User: The target is kinesin light chain from Amphimedon queenslandica: MYERLLGVDHCSSISAYYCCGAERNVVALRLLYRVRYLIMLTHGEDHPEMSNVDFYIGLLLSNAGHYEESQAYLESALRLQNKFHGSQSITVATIHHLLANSLTHIGAFAEAKQNKRKAYNIYRTKFGPDHARTVQSYKKREVYH

The starting antibody Fv, numbered sequentially along each chain, is: VH: QVQLQESGPGLVKPSETLSLTCTVSGFSISDFIWHWVRQAPGKGLEWLGVIIEKEFTYYNTPFTSRLTISVDTSKNQFSLKLSSVTAADTAVYYCARAHALGIDHWGQGTLVTVSS VL: EIVLTQSPDFQSVTPKEKVTITCRASQSVYNFLHWYQQKPDQSPKLLIKHASTLESGIPSRFSGSGSGTDFTLTINSLEAEDAATYYCQQVFDLPLTFGQGTKLEIK

The two are predicted to dock like this:
């Protein structure tokens, strides 16, 4: 069942932040869902600003442990970033890194590895092999079984 | 075209409540996200708080016990009340609109002086 | 709370020079950083959103770069009208916070 527009347990995601004492993240999620709605009304889903909105929503949902919902928003953000801002930006690399984290938690390890590789390649091209961001992007992640 | 106009007393006595209103024209207040920001004379910008969906608020930490932000949709206005003011609350107060994640429209600003 | 530290606090500059202002965040804010210009006795004005996107109507001599913790505002060829105070703002985490400001003056 596709529940992304309903915020996929929007109340549940907000409740998870309350339980963890993260009231400010609840406000941030409400703000982002409102902004997303306004952009949809005025411009539709294919708008440059939507890429940053979906990126942040995906990040907050990942921090709350909602990894499948996070993946959906991060994939939307990635598509929009590639369309409007280029495929080799630092933002694109960051989204790939966050996707890899969510995919790892879901158990999609092959897909997670592909996203780590894409992030590494962009960081290496932008910063060279010795930069902290580049080094961090190829470090093995602990795989939980 | 969005226009934001602050109004309220320019002088407030210590220990009293500072009360400001922002009148919004060109857009419905229900369709946007609203902030208050202040700037003490010769100082930088200080974010005070936000109101979302007419009723959900978040206030900056120093103001959580003194600040109230509210909306009156019938007048297309939103308001700030800051209780128990001191000279440290003397500042230019800005109302502001956010369409996206940042403030894209600022009011003209109104100076409020806290003095006996 | 995320602290933003700008550098320099003040800079006296000659017209047509390149000017660089930096903003450092106490933790990663990704690309969720905005730049504002405030001329004397005026309200702040949005220049750059999300680290590098120029706001509509802002001259192309302004640019922004950076991500994570380190950000830069650049004015390629300073004009007299650019004398102002510049603020960075993070829009990643509540409470929203501003840098302390960088004042540019014309020599």
């Amino acid at each position: 069942m596709y529940e992304r527009l309903l915020g996929v347990d929007h109340c549940s995601s907000i409740s998870a932040y309350y339980c963890c004492g993260a009231e400010r993240n609840v406000v941030a999620l409400r703000l982002l869902y409102r902004v997303r709605y306004l952009i949809m009304l005025t411009h539709g889903e294919d708008h440059p600003e939507m890429s940053n909105v979906d990126f942040y929503i995906g990040l907050l949902l990942s921090n709350a442990g909602h990894y499948e919902e996070s993946q959906a928003y991060l994939e939307s953000a990635l598509r929009l970033q590639n369309k409007f801002h280029g495929s080799q930006s630092i933002t694109v690399a960051t989204i790939h890194h966050l996707l890899a984290n969510s995919l790892t938690h879901i158990g999609a390890f092959a897909e997670a590895k592909q996203n780590k590789r894409k992030a590494y390649n962009i960081y290496r091209t932008k910063f060279g092999p010795d930069h902290a961001r580049t080094v961090q992007s190829y470090k093995k992640r602990e795989v939980y079984h | 075209q969005v226009q934001l106009q602050e109004s309220g007393p320019g002088l407030v006595k210590p220990s009293e409540t500072l009360s400001l209103t922002c009148t919004v024209s060109g857009f419905s207040i229900s369709d946007f996200i609203w902030h208050w920001v202040r700037q003490a004379p010769g100082k930088g910008l200080e974010w005070l708080g936000v109101i979302i969906e007419k009723e959900f608020t978040y206030y900056n930490t120093p103001f959580t016990s003194r600040l109230t932000i509210s909306v009156d949709t019938s007048k297309n206005q939103f308001s700030l009340k800051l209780s128990s003011v001191t000279a440290a609350d003397t500042a230019v107060y800005y109302c502001a609109r956010a369409h996206a994640l940042g403030i894209d429209h600022w009011g003209q600003g109104t100076l409020v002086t806290v003095s006996s | 709370e995320i602290v933003l530290t700008q550098s320099p606090d003040f800079q006296s500059v000659t017209p047509k020079e390149k000017v660089t202002i930096t903003c450092r965040a106490s933790q990663s804010v990704y690309n969720f950083l905005h730049w504002y210009q405030q001329k004397p006795d005026q309200s702040p004005k949005l220049l750059i959103k999300h680290a590098s996107t120029l706001e509509s109507g802002i001259p192309s001599r302004f640019s922004g770069s950076g991500s994570g913790t380190d950000f830069t505002l650049t004015i390629n060829s300073l004009e007299a009208e650019d004398a102002a105070t510049y603020y960075c703002q993070q829009v990643f985490d509540l409470p929203l916070t501003f840098g302390q400001g960088t004042k540019l003056e014309i020599k």

Reply: All structures and outcomes here are a model's predictions, unverified by measurement.

User: VH D31 forms a salt bridge with target R34, and VH Y58 rests against target R24 and V27. With VH D31→Y + VH Y58→D, is binding tightened or loosened?

Reply: Seemingly neither, as modelled, so the start remains the working design. VH Y31 trades the salt bridge for packing on target L41, VH D58 keeps only target V27, and VL L94 loses target R24. Gains and losses may cancel.

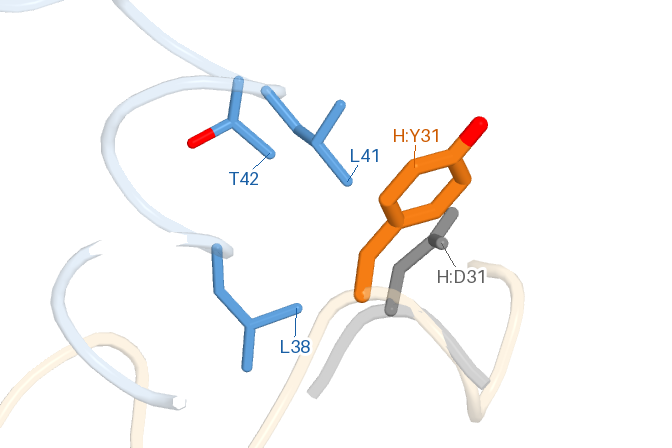
VH D31→Y beside target L38, L41 and T42, with the old side chain overlaid in gray, the new one orange and target residues blue. Each close-up shows one of several predicted models, with close polar atoms joined by dashes; a bond that most other predictions lack is treated as absent in the text.

User: VH V50 grazes target V27, and VH E53 pairs with target R30. Is VH V50→T + VH E53→S likely to make the binder stickier?

Reply: No, it is predicted to be far less sticky, with no reliable placement on the target. Losing the salt bridge is a plausible cause, but the two mutations' effects cannot be separated.

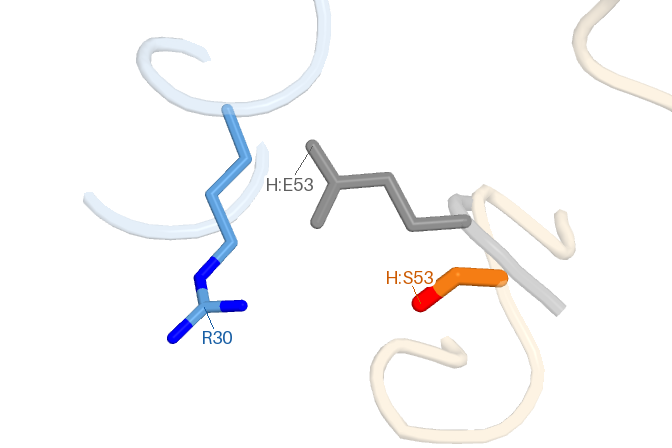
VH E53→S, overlaid on the earlier pose near target R30.

User: VH H99 only brushes target V35 and L38. VH H99→E: good idea or bad idea for binding?

Reply: Good idea: predicted affinity rises, and this becomes the working design. VH E99 hydrogen-bonds to target H43 and H47 and lies against the former, so its carboxylate probably finds polar partners the histidine lacked. Nearby packing shifts too: VH D31 reaches target T42, and target L31 exchanges VH I33 for VH F56 and VL L94.

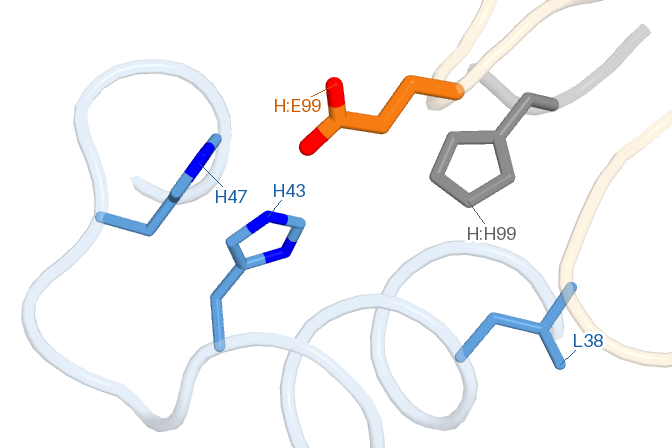
VH H99→E with target L38, H43 and H47.

User: VH G102 has no steady contact with the target. What is the expected binding outcome of VH G102→P?

Reply: Improved binding is expected, and the mutation carries forward. VH P102 sits against target E49, while VH F56 and VH L101 lose target L31. Proline may add contact or steady CDR-H3 without much bulk.

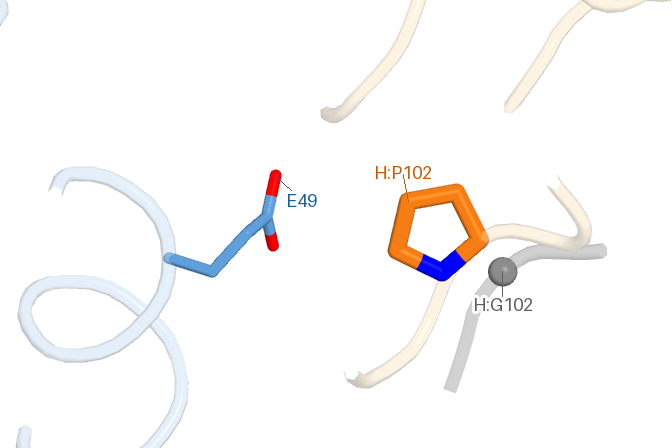
VH G102→P beside target E49.

User: VL Y30 lies against target F55, L59 and T94. Is the VL Y30→V mutant worse at binding than the working design?

Reply: Yes, it is predicted to be far worse, and no dependable complex emerges. Valine is hydrophobic but probably too short to cover this helical patch as the ring does.

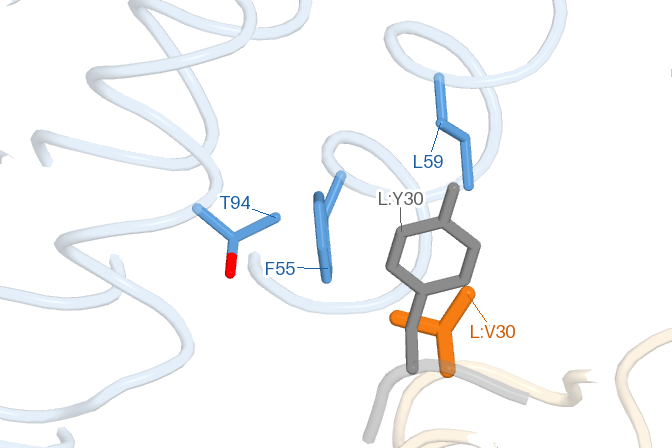
VL Y30→V with target F55, L59 and T94.

User: Taking that same tyrosine on the same patch, does VL Y30→N make the binder stick better?

Reply: No, computed binding is far worse, again with an uncertain pose. Small polar and small nonpolar replacements both fail, suggesting that the broad aromatic surface matters.

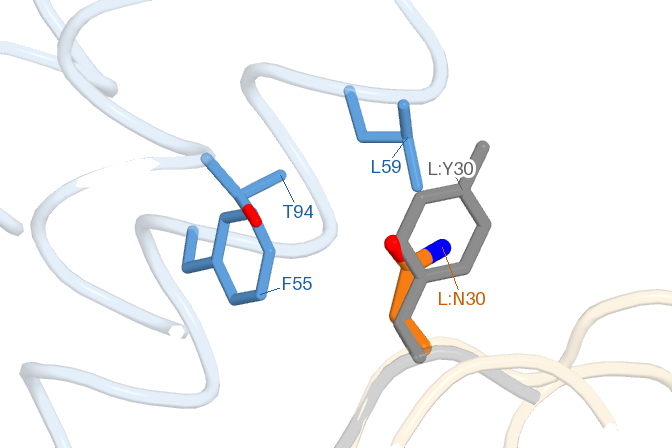
VL Y30→N with target F55, L59 and T94.

User: VH P102 touches target E49. With VH P102→R, is binding tightened or loosened?

Reply: Greatly loosened, by the look of the prediction. Arginine could in principle pair with target E49, but there is no trustworthy pose to inspect. Its long side chain may simply not fit.

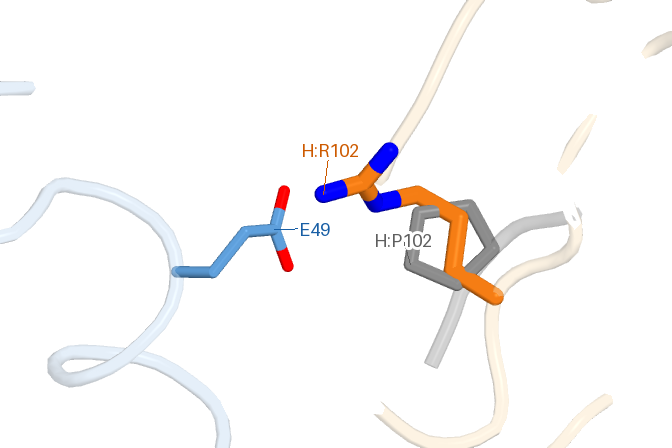
VH P102→R, overlaid on the earlier pose near target E49.

User: Is VH P102→L, replacing the same proline against target E49, likely to make the binder stickier?

Reply: No, it is modelled as less sticky, so proline stays. VH L102 only skims target E49, and VH E99 stops packing against target H43, although VH L101 gains target L32 and Y56. Extra bulk may shift the loop.

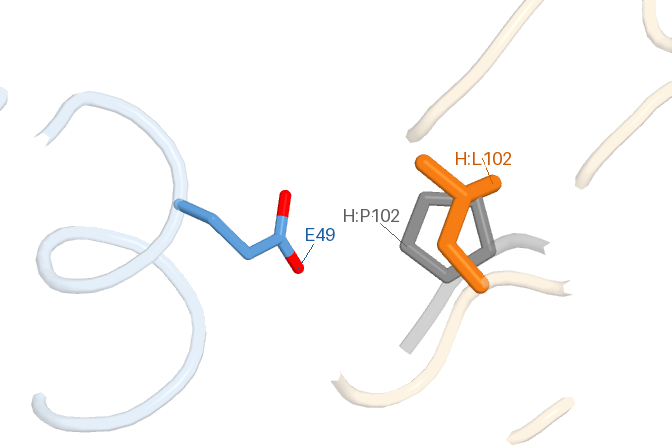
VH P102→L beside target E49.

User: VH Y58 contacts target V27, while VL L94 now grazes target R24, V27 and L31. VH Y58→S + VL L94→S: good idea or bad idea?

Reply: Bad idea: predicted binding drops sharply, and the model finds no convincing pose. Two serines probably strip nonpolar cover from around target V27, though neither can be blamed alone.

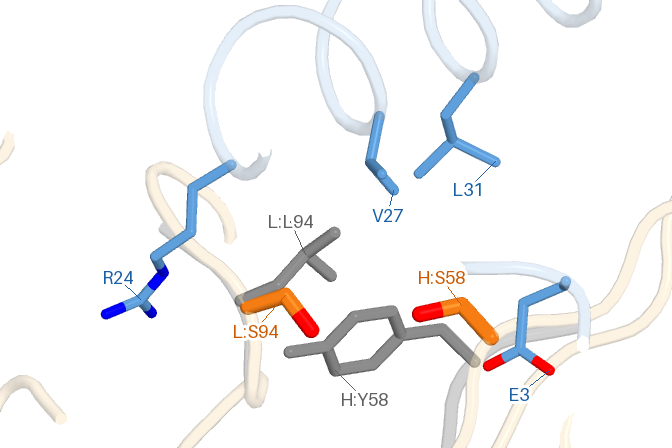
VH Y58→S + VL L94→S with target E3, R24, V27 and L31.

User: VL H50 hydrogen-bonds to target E49 and leans on target N52. What is the expected outcome of VL H50→K?

Reply: Greatly diminished binding is expected, with the complex left uncertain. Despite its complementary charge, flexible lysine may not reproduce the ring's packing and hydrogen-bond geometry.

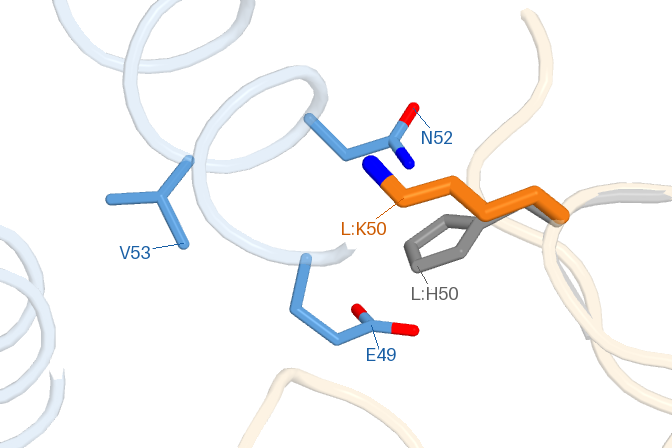
VL H50→K, overlaid on the earlier pose near target E49, N52 and V53.

User: VH P102 still meets target E49, and VL S52 has no steady target contact. Is the VH P102→S + VL S52→D mutant worse than the working design?

Reply: No, it is predicted to bind better, and both mutations are kept. Neither new residue holds a target contact, but VH F56 regains target L31 and VH L101 gains target V53. The benefit may be indirect, and the contacts do not reveal which mutation supplies it.

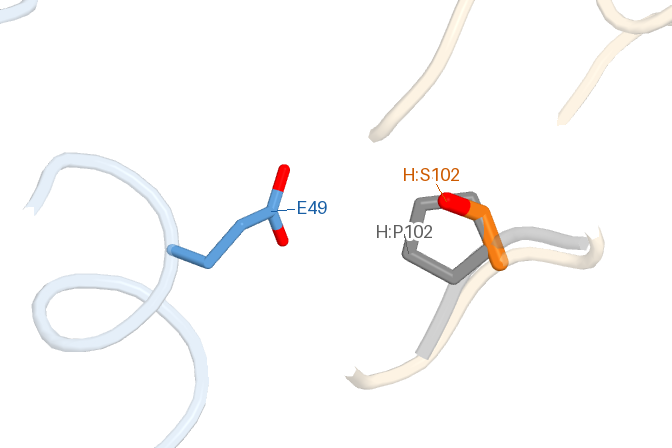
VH P102→S near target E49.

User: VL L96 makes no lasting contact with the target. Does VL L96→W make the binder stick better?

Reply: Yes, computed binding improves, giving a new working design. VL W96 reaches target L31, and VH L101 picks up target L32. The larger ring probably fills a hydrophobic gap that leucine leaves open.

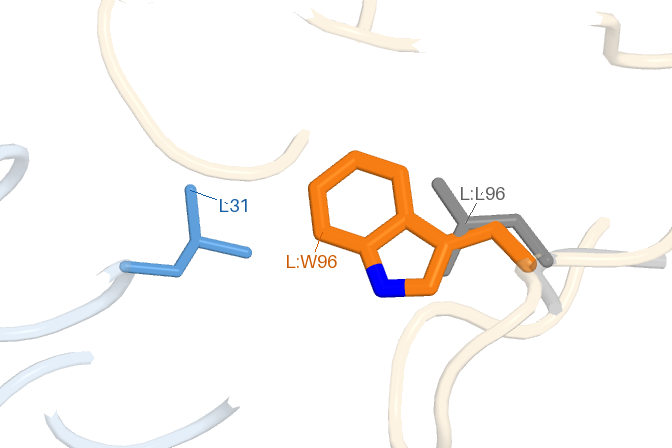
VL L96→W beside target L31.

User: VL L94 and VL W96 both press on target L31. With VL L94→W + VL W96→M, is binding tightened or loosened?

Reply: Loosened, according to the model, so neither is kept. VL W94 contacts target A28 and L31, and VH E53 gains packing on target R34, but VL M96 has no steady contact. A ring at VL 94 may not make up for losing one at VL 96, though the pair leaves the cause open.

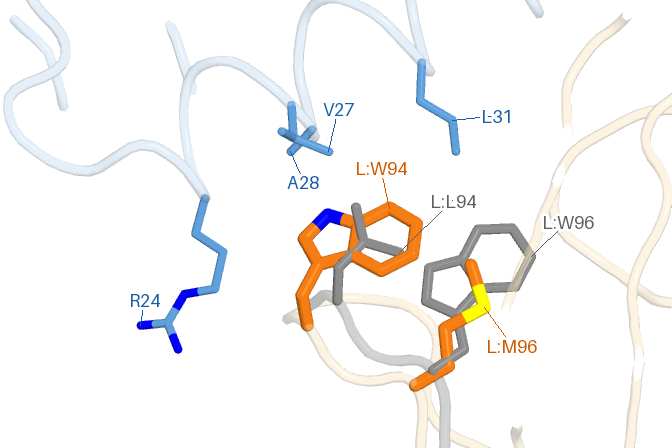
VL L94→W + VL W96→M with target R24, V27, A28 and L31.

User: VL V91 just brushes target Y56. Is VL V91→T likely to make the binder stickier?

Reply: No, predicted binding is about unchanged, so valine stays. VL T91 touches target Y56 just as lightly, and VL H50 loses its hydrogen bond to target E49. Similar size at a marginal contact probably explains the tolerance.

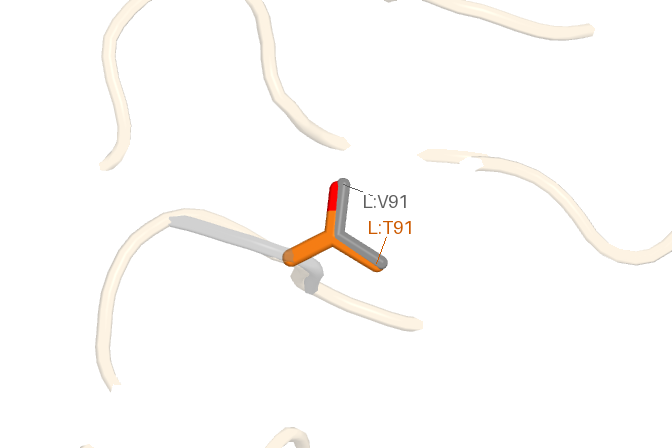
VL V91→T, with no target residue close enough to draw.

User: Which design comes out best overall?

Reply: The one carrying VH H99→E + VH G102→S + VL S52→D + VL L96→W, predicted to bind far better than the start: VH: QVQLQESGPGLVKPSETLSLTCTVSGFSISDFIWHWVRQAPGKGLEWLGVIIEKEFTYYNTPFTSRLTISVDTSKNQFSLKLSSVTAADTAVYYCARAEALSIDHWGQGTLVTVSS VL: EIVLTQSPDFQSVTPKEKVTITCRASQSVYNFLHWYQQKPDQSPKLLIKHADTLESGIPSRFSGSGSGTDFTLTINSLEAEDAATYYCQQVFDLPWTFGQGTKLEIK

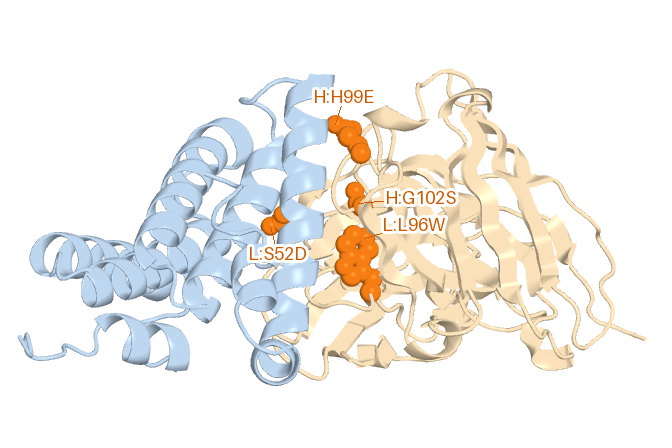
The whole final complex, with the target pale blue, the binder pale orange and side chains differing from the start as orange spheres.

User: What does this target want from a binder?

Reply: The predictions favor aromatic rings on its hydrophobic helical patches: VL Y30 over target F55 and L59, and VL W96 on target L31. They also favor acidic VH E99 facing target H43 and H47, histidine at VL 50 beside target E49 and N52, and a compact residue at VH 102, either proline or, together with VL D52, serine.

Paired mutations suggest, less firmly, keeping acidic VH E53 near target R30 and R34, and the nonpolar cover of VH Y58 and VL L94 around target V27 and L31. The predictions argue against shrinking VL Y30, putting bulky side chains at VH 102, or adding a positive charge merely because target E49 is nearby.